# Editing an antibody Fv against an archaeal multi-ubiquitin domain-containing protein

The target was a multi-ubiquitin domain-containing protein from an uncultured archaeon.

Target sequence: MENQNKDKDIKYTVNDKEQETDQKVMTPRAILEKAGIDPTLNYLVQIEGKKQISYKDSPDQNIEMHNNMKFISISTGPTPVS

Starting Fv, numbered sequentially along each chain: VH: QVQLQESGPGLVKPSETLSLTCTVSGGSITTKDEYWGWIRQPPGKGLEWIGSIDHSGSTYYNPSLKSRVTISVDTSKNQFSLKMNSMTAADTAVYYCARLDKLIFIGPGIRISYDIEYWGQGTLVTVSS VL: QSALTQPPSVSGAPGQRVAISCTGSSANIGAGNQVHWYQQLPRTAPKLLIYGLGLRASGVPDRFSGSQSGTSASLVITGLQPEDEADYFCQSLDSSTGAIVFGTGTKVTVL

Structure prediction before any mutation:
């Protein structure tokens, strides 16, 4: 007997790493935390083709989750330079 | 898959006009937010953007070259072209045609940038008497 | 004057890390304009490597990464391979002129 709720999990990526959730709505803070990324040191950006949507100033905004969404995290600290 | 190919003379005499054409295949030059550009590189040196044109015919030029550059589009042939007047030895370079893609960053405000994923093979233009 | 400044050359042994700086001004990188990176093998056209906020172009291995802060950007290559020996250019938009500007270029040598 298969679990139908498992077939409805939403699959997305954070920093090209596979993620999944059963939540139809998540905040950028929750997306970062579920990916193991510290939301006090990083902010979330959503990638939609040639559009990049920054959640730096809205870490608790509701995001409607869909399959194949793509996110990246950006550090709020200094740029690494050697 | 979009492909770009430069065509035109490889040798231009000083003071004459360079005329190059870029033929686009595997795509159309009518798409909004795609820009068609010319970039040059003197042998052993860096890259210089010359200018770009969009689907509506609006042109954007490097201010240092604007007085002698004209870029045009022929949508019926899926081509765009470069004319550069008053050529000198300093204009000897490899000339690339390219497609520039508009990238939109939405944050507190909107920021626009252009990346260049598709480049032609390049054609060497020598200015010599 | 509108070019972005890069070191002329950097080098490293296979497997090592190298970094390429790209220094602009308040009119380009410092205005918040994103930095893109290109790899150019000898006698070939440049190839898009990194774009936007450090996104890798299709087929680019994850040992290439980009970042930017303030008026500067950086391209980092980890696990340096012999095939990484090439010229590398940064590129941004200059808001004061509306012009696309390239960096001065960096030759990466693999020892």
């Amino acid at each position: 007997m298969e679990n139908q709720n498992k077939d409805k999990d939403i699959k997305y990526t954070v920093n090209d790493k596979e993620q999944e959730t059963d939540q139809k709505v998540m905040t950028p803070r929750a997306i970062l935390e579920k990916a193991g990324i510290d939301p006090t040191l990083n902010y979330l950006v959503q990638i939609e083709g040639k559009k990049q949507i920054s959640y730096k100033d809205s870490p608790d905004q509701n995001i409607e989750m869909h399959n194949n969404m793509k996110f990246i995290s950006i550090s709020t600290g200094p740029t690494p330079v050697s | 898959q979009v492909q770009l190919q430069e065509s035109g003379p490889g040798l231009v005499k000083p003071s004459e006009t360079l005329s190059l054409t870029c033929t686009v295949s595997g795509g159309s030059i009518t798409t909004k937010d795609e820009y068609w550009g010319w970039i040059r590189q003197p042998p052993g040196k860096g890259l210089e953007w010359i200018g770009s044109i969009d689907h509506s015919g609006s042109t954007y030029y490097n201010p240092s070259l604007k007085s002698r550059v004209t870029i045009s589009v022929d949508t019926s042939k899926n081509q765009f072209s470069l004319k550069m007047n008053s050529m000198t030895a300093a204009d000897t370079a490899v000339y690339y045609c390219a497609r520039l893609d508009k990238l939109i960053f939405i944050g507190p405000g909107i920021r626009i940038s252009y990346d260049i994923e598709y480049w032609g093979q390049g054609t060497l233009v020598t200015v010599s008497s | 004057q509108s070019a972005l400044t890069q070191p002329p050359s950097v080098s490293g042994a296979p497997g090592q890390r190298v970094a390429i700086s790209c220094t602009g001004s308040s009119a380009n990188i410092g205005a918040g304009n994103q930095v893109h990176w290109y790899q150019q093998l000898p006698r070939t056209a440049p190839k898009l490597l990194i774009y936007g906020l450090g996104l890798r172009a299709s087929g680019v291995p994850d040992r290439f990464s980009g970042s930017q802060s303030g008026t500067s950007a950086s391209l980092v290559i980890t696990g340096l391979q012999p095939e990484d020996e090439a010229d590398y250019f940064c590129q941004s938009l200059d808001s004061s002129t509306g012009a696309i500007v390239f960096g001065t270029g960096t030759k990466v040598t693999v020892l």

None of these binders was made or assayed; all structures and binding effects are predictions.

## CDR-H3 and CDR-L2 against the target's strands

Trial 1, heavy F105→V in CDR-H3, gave a predicted loss against the starting design, which remained the template. The phenyl ring had rested on target S54, whereas valine only grazed target Q52. Heavy I106 gained contact with target K51, and heavy P108 with target S54 and D57, but these apparently did not make up for the ring.

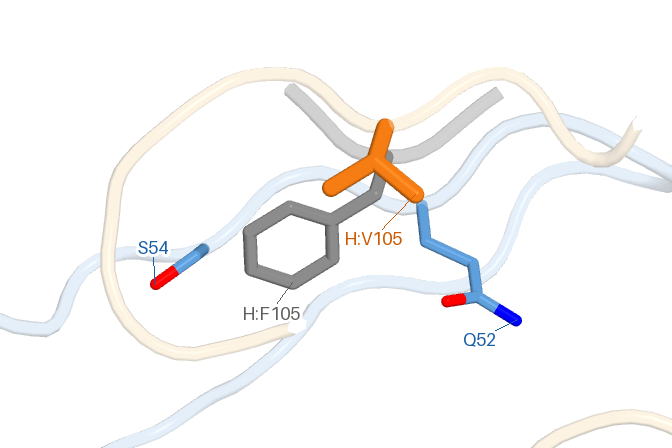
Heavy F105→V beside target Q52 and S54, with the old side chain gray, the new one orange and target residues blue. These views use one predicted model apiece and draw its polar contacts as dashes; a bond that most other predictions lack is treated as absent in the text.

In trial 2, light L53→R in CDR-L2 was computed to be unfavorable. Leucine had covered target V45 and I74, and the variant could not be placed reliably on the target. A charged side chain probably suited this hydrophobic patch poorly.

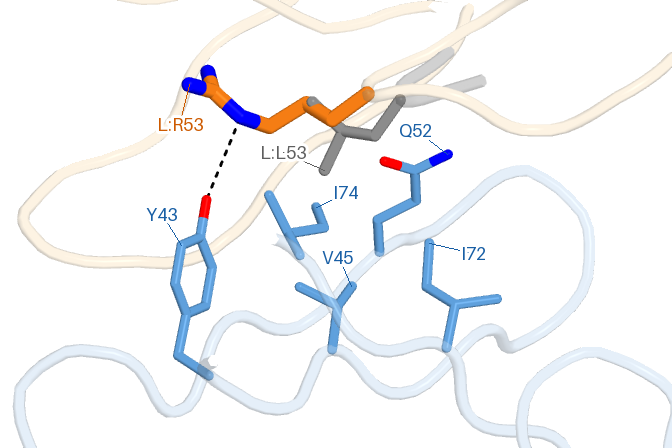
Light L53→R with target Y43, V45, Q52, I72 and I74.

Trial 3 combined heavy I104→N + light L53→E, for a large predicted loss. In the template, the heavy I104 backbone hydrogen-bonded to the backbone of target K50 and Q52, as neighboring β-strands do. The variant had no dependable binding geometry. Charge against target V45 and I74 was again a plausible cause, though the edits were not separated.

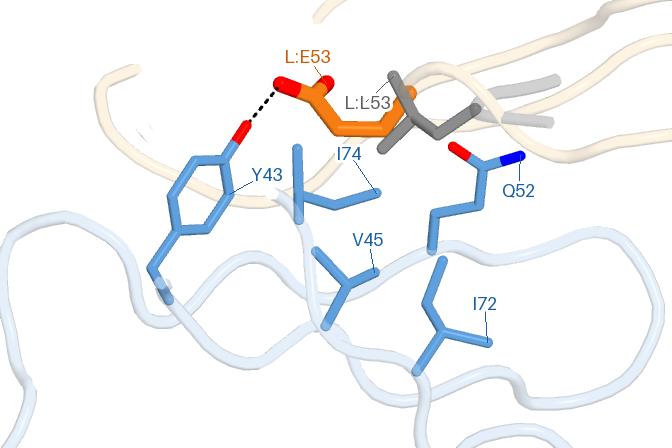
Light L53→E with target Y43, V45, Q52, I72 and I74.

Heavy I104→D + heavy F105→S, trial 4, was computed to be strongly unfavorable. Small polar residues replaced hydrophobic ones in the stretch that had paired with target K50 and Q52 and covered S54. The modelled complex became uncertain. Aspartate's low strand propensity or the missing ring could have been responsible.

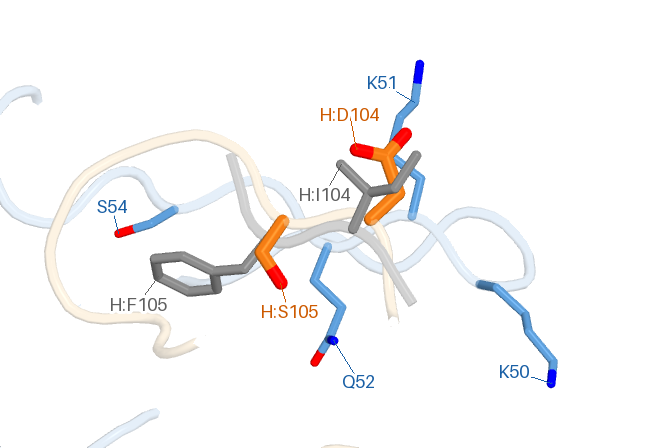
Heavy I104→D + heavy F105→S with target K50, K51, Q52 and S54.

Trial 5, heavy I106→F, left predicted binding about level and was not kept. The backbone hydrogen bonds to target Q52 and S54 survived, and phenylalanine touched target K51 as well as I53, which isoleucine had already reached. There seemed to be room for a ring, but little reward for it.

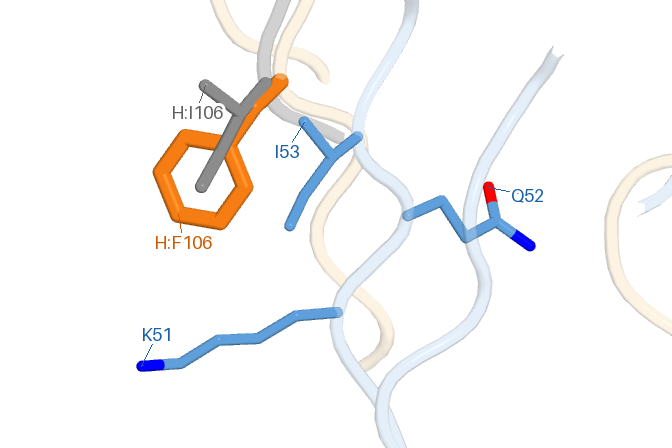
Heavy I106→F with target K51, Q52 and I53.

In trial 6, heavy L103→I brought a predicted gain and entered the template. Both isomers lay against target K50 and Q52. The new contacts arose elsewhere, between heavy I106 and target K51 and between light A19 and target S82. β-branched isoleucine favors an extended backbone, so it may have steadied the pairing with the target strand.

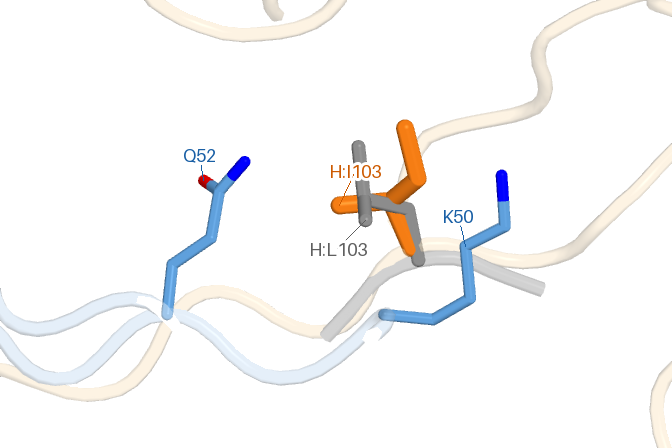
Heavy L103→I with target K50 and Q52.

Trial 7, heavy I106→V + light L55→I, produced a large predicted loss. Heavy I106 had touched target K51 while pairing with Q52 and S54, and light L55 in CDR-L2 had sat on target I47 and I72. Although both edits were conservative, the variant's placement was unreliable, leaving no contacts to explain the result.

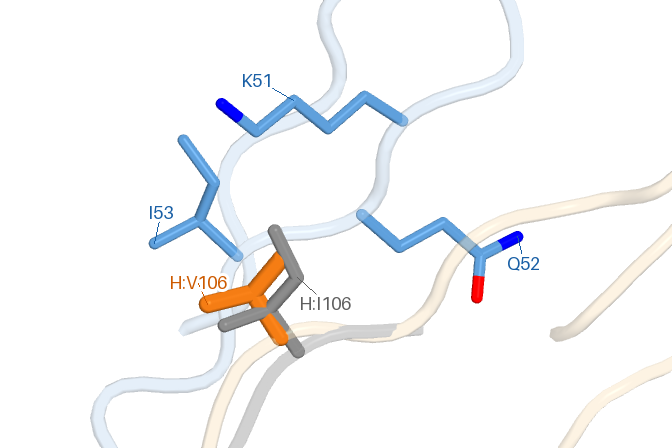
Heavy I106→V with target K51, Q52 and I53.

## CDR-H3 along target K50 to S54

Heavy I104→P + heavy G107→I was computed to be highly unfavorable in trial 8. No trustworthy complex emerged. Proline lacks an amide hydrogen and could have broken the backbone pairing with target K50 and Q52. Glycine had only brushed target S54, but isoleucine might have crowded that spot or restricted the loop.

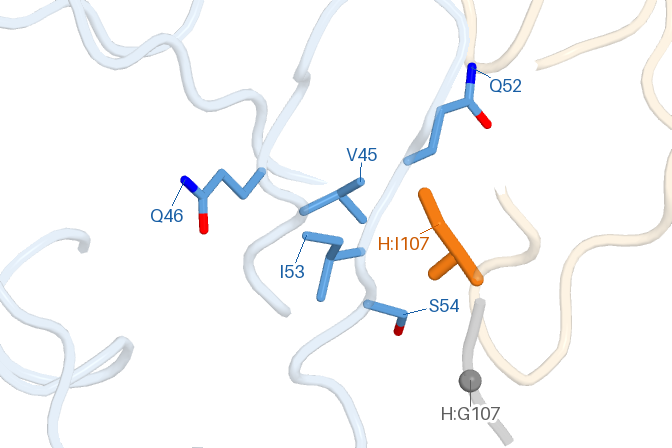
Heavy G107→I laid onto the earlier design's pose, with target V45, Q46, Q52, I53 and S54.

Trial 9 paired heavy K102→G + heavy F105→Q, and the predicted loss was large. Heavy position 102 made only marginal contact with target K50 before and after. Heavy F105 had leaned on target Q52 and S54 in this template, while glutamine scarcely reached Q52. Contacts with target K51, T79 and S82 also disappeared. Removing the ring and loosening the backbone with glycine were both plausible causes.

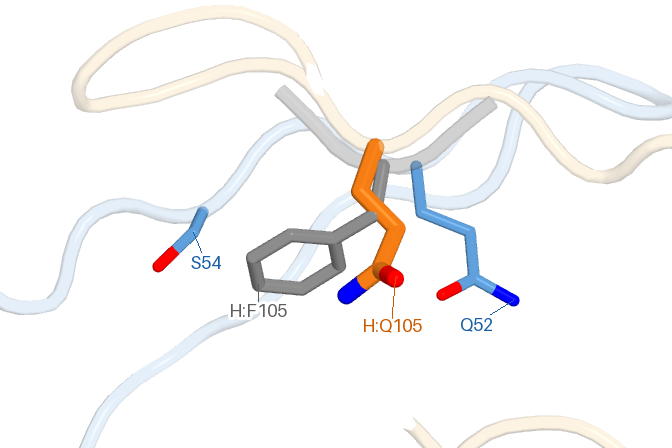
Heavy F105→Q with target Q52 and S54.

In trial 10, heavy I103→Q was computed to be strongly unfavorable. Glutamine stayed against target K50 and formed a hydrogen bond to Q52, and heavy I106 picked up target I53. However, the salt bridge from heavy D115 to target K50 was lost, as was the light A19 contact with target S82. The new hydrogen bond appeared to be a poor exchange for nonpolar packing and that ion pair.

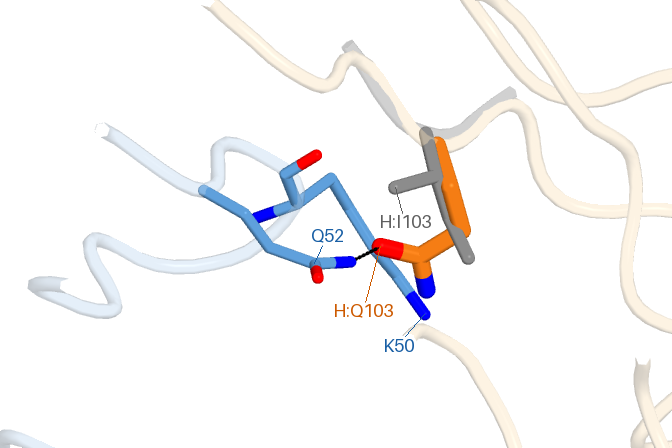
Heavy I103→Q with target K50 and Q52.

Trial 11 made heavy I106→V alone and gave a predicted loss. Valine retained the contact with target K51 and the backbone bonds to Q52 and S54, so the contacts did not explain it; a smaller nonpolar surface was one possibility. The loss was milder than in trial 7, suggesting that light L55→I had added to the cost there.

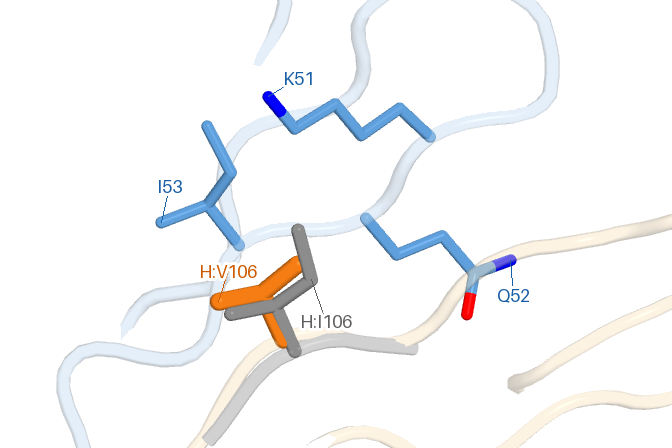
Heavy I106→V beside target K51, Q52 and I53.

With heavy G107→Y in trial 12 came a large predicted loss. Glycine had hardly met target S54, yet replacing it left the binding mode unresolved. The loop probably needed either the free space or the backbone angles that glycine allows.

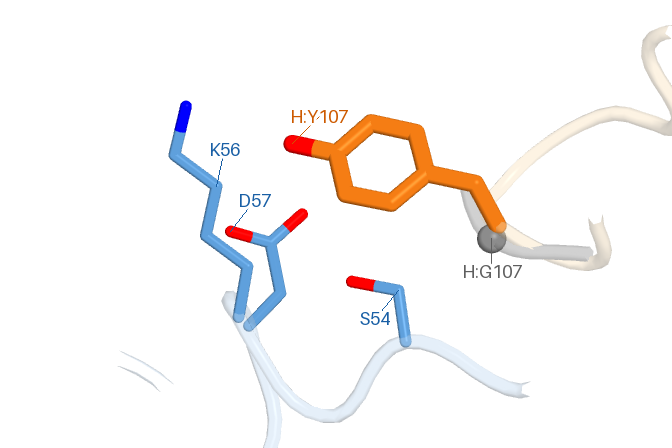
Heavy G107→Y with target S54, K56 and D57.

Trial 13, heavy I103→L + heavy I104→T, was computed to be unfavorable. Leucine still lay on target K50 and Q52, and threonine kept the backbone bonds to them. Light L53 gained contact with target Q52, but contacts with target K51, T79 and S82 were lost. Those with K51 and S82 had arrived with heavy I103, so the return to leucine was a reasonable, if unproven, explanation.

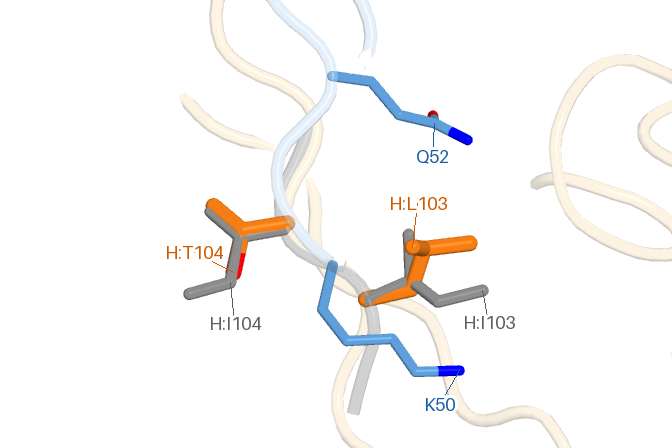
Heavy I103→L + heavy I104→T with target K50 and Q52.

For trial 14, heavy I103→R + heavy G107→K, the result was a large predicted loss. The variant found no well-defined position on the target. Arginine would have put positive charge where isoleucine had met target K50 and Q52, while lysine replaced the glycine near target S54. Either edit might have been enough.

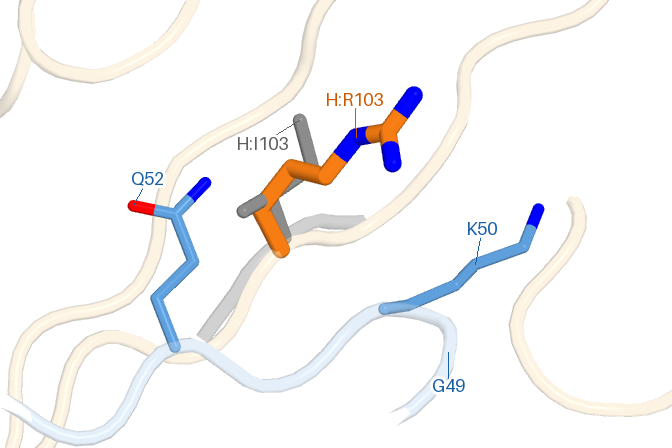
Heavy I103→R with target G49, K50 and Q52.

Trial 15, heavy I104→T + heavy F105→Y, was computed to be favorable, and both edits joined the template. Threonine, β-branched like isoleucine, preserved the backbone bonds to target K50 and Q52. Tyrosine kept a ring on target S54 and added a hydrogen bond to it. It no longer leaned on target Q52, which light L53 now touched. Adding a polar bond while keeping the ring could explain the gain, but neither edit was tried alone.

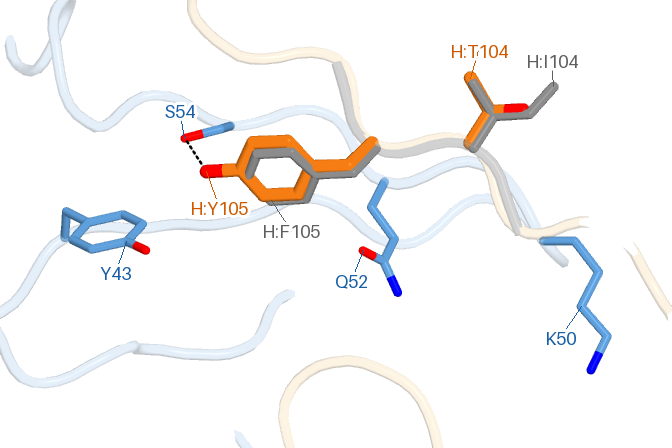
Heavy I104→T + heavy F105→Y with target Y43, K50, Q52 and S54.

## CDR-H2 and the flank of CDR-H3

In trial 16, heavy G57→R in CDR-H2 was computed to be roughly neutral, and the template stood. Neither residue made a lasting contact with the target, so the added charge presumably had no partner there.

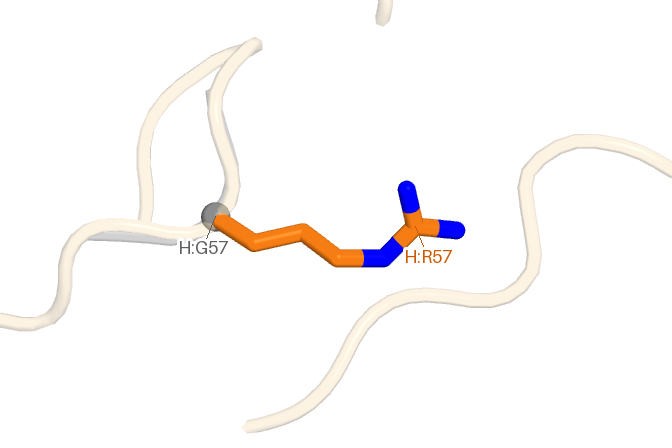
Heavy G57→R, with no target residue near enough to be drawn.

Trial 17, heavy P108→R in CDR-H3, yielded a predicted gain and was carried forward. Proline had rested against D57 in a target loop. Arginine maintained that contact and added a salt bridge to the same residue, which was the likely source of the improvement.

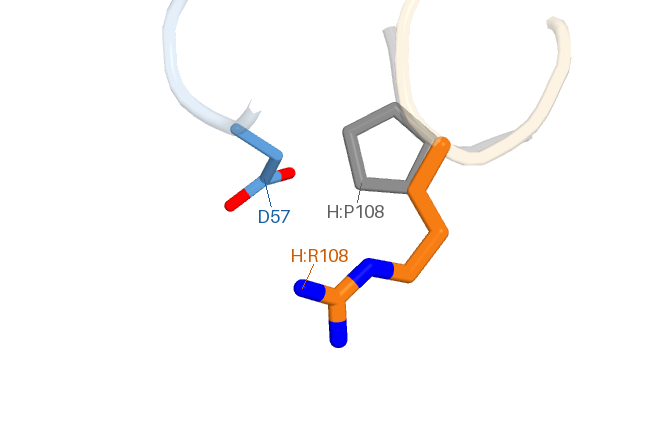
Heavy P108→R with target D57.

## The whole interface

The best design came from trial 17 and carried heavy L103→I + heavy I104→T + heavy F105→Y + heavy P108→R. It showed a large predicted gain over the start, and its interface was modelled with confidence.

Final Fv: VH: QVQLQESGPGLVKPSETLSLTCTVSGGSITTKDEYWGWIRQPPGKGLEWIGSIDHSGSTYYNPSLKSRVTISVDTSKNQFSLKMNSMTAADTAVYYCARLDKITYIGRGIRISYDIEYWGQGTLVTVSS VL: QSALTQPPSVSGAPGQRVAISCTGSSANIGAGNQVHWYQQLPRTAPKLLIYGLGLRASGVPDRFSGSQSGTSASLVITGLQPEDEADYFCQSLDSSTGAIVFGTGTKVTVL

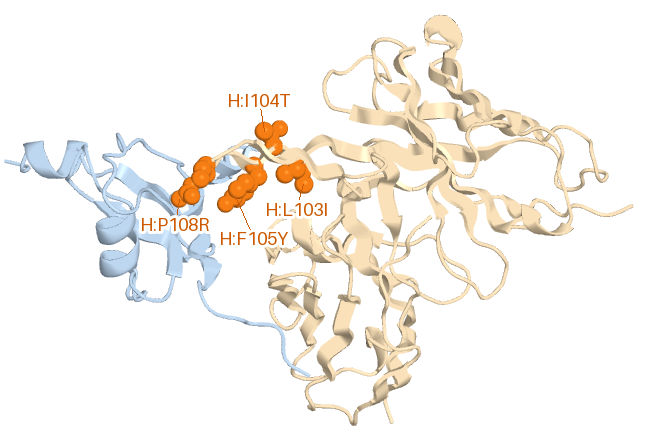
The whole final complex, with the target pale blue, the binder pale orange and side chains that differ from the start as orange spheres.

The predictions favored a CDR-H3 that lay like an extra strand along target K50 to S54, held by the backbones of heavy positions 104 and 106. They preferred isoleucine at heavy 103 and accepted β-branched isoleucine or threonine at heavy 104. Heavy 105 did best with an aromatic ring, especially tyrosine in combination with heavy T104. Isoleucine or phenylalanine suited heavy 106, and glycine suited heavy 107.

Around that strand, the favored design matched charges, with heavy D101 and D115 at target K50 and heavy R108 at target D57. Light Q34 hydrogen-bonded to target Q52, and light L53 and L55 covered the hydrophobic patch of target V45, I72 and I74. The two aspartates and light Q34 were never edited, so their value rested on modelled contacts alone.

The predictions argued against charge at light 53, glutamine at heavy 103, removal of the ring at heavy 105, shortening heavy 106 to valine, and bulk at heavy 107. Arginine at heavy 103, isoleucine at light 55, and proline, aspartate or asparagine at heavy 104 also accompanied large predicted losses, although each was tried only alongside another edit.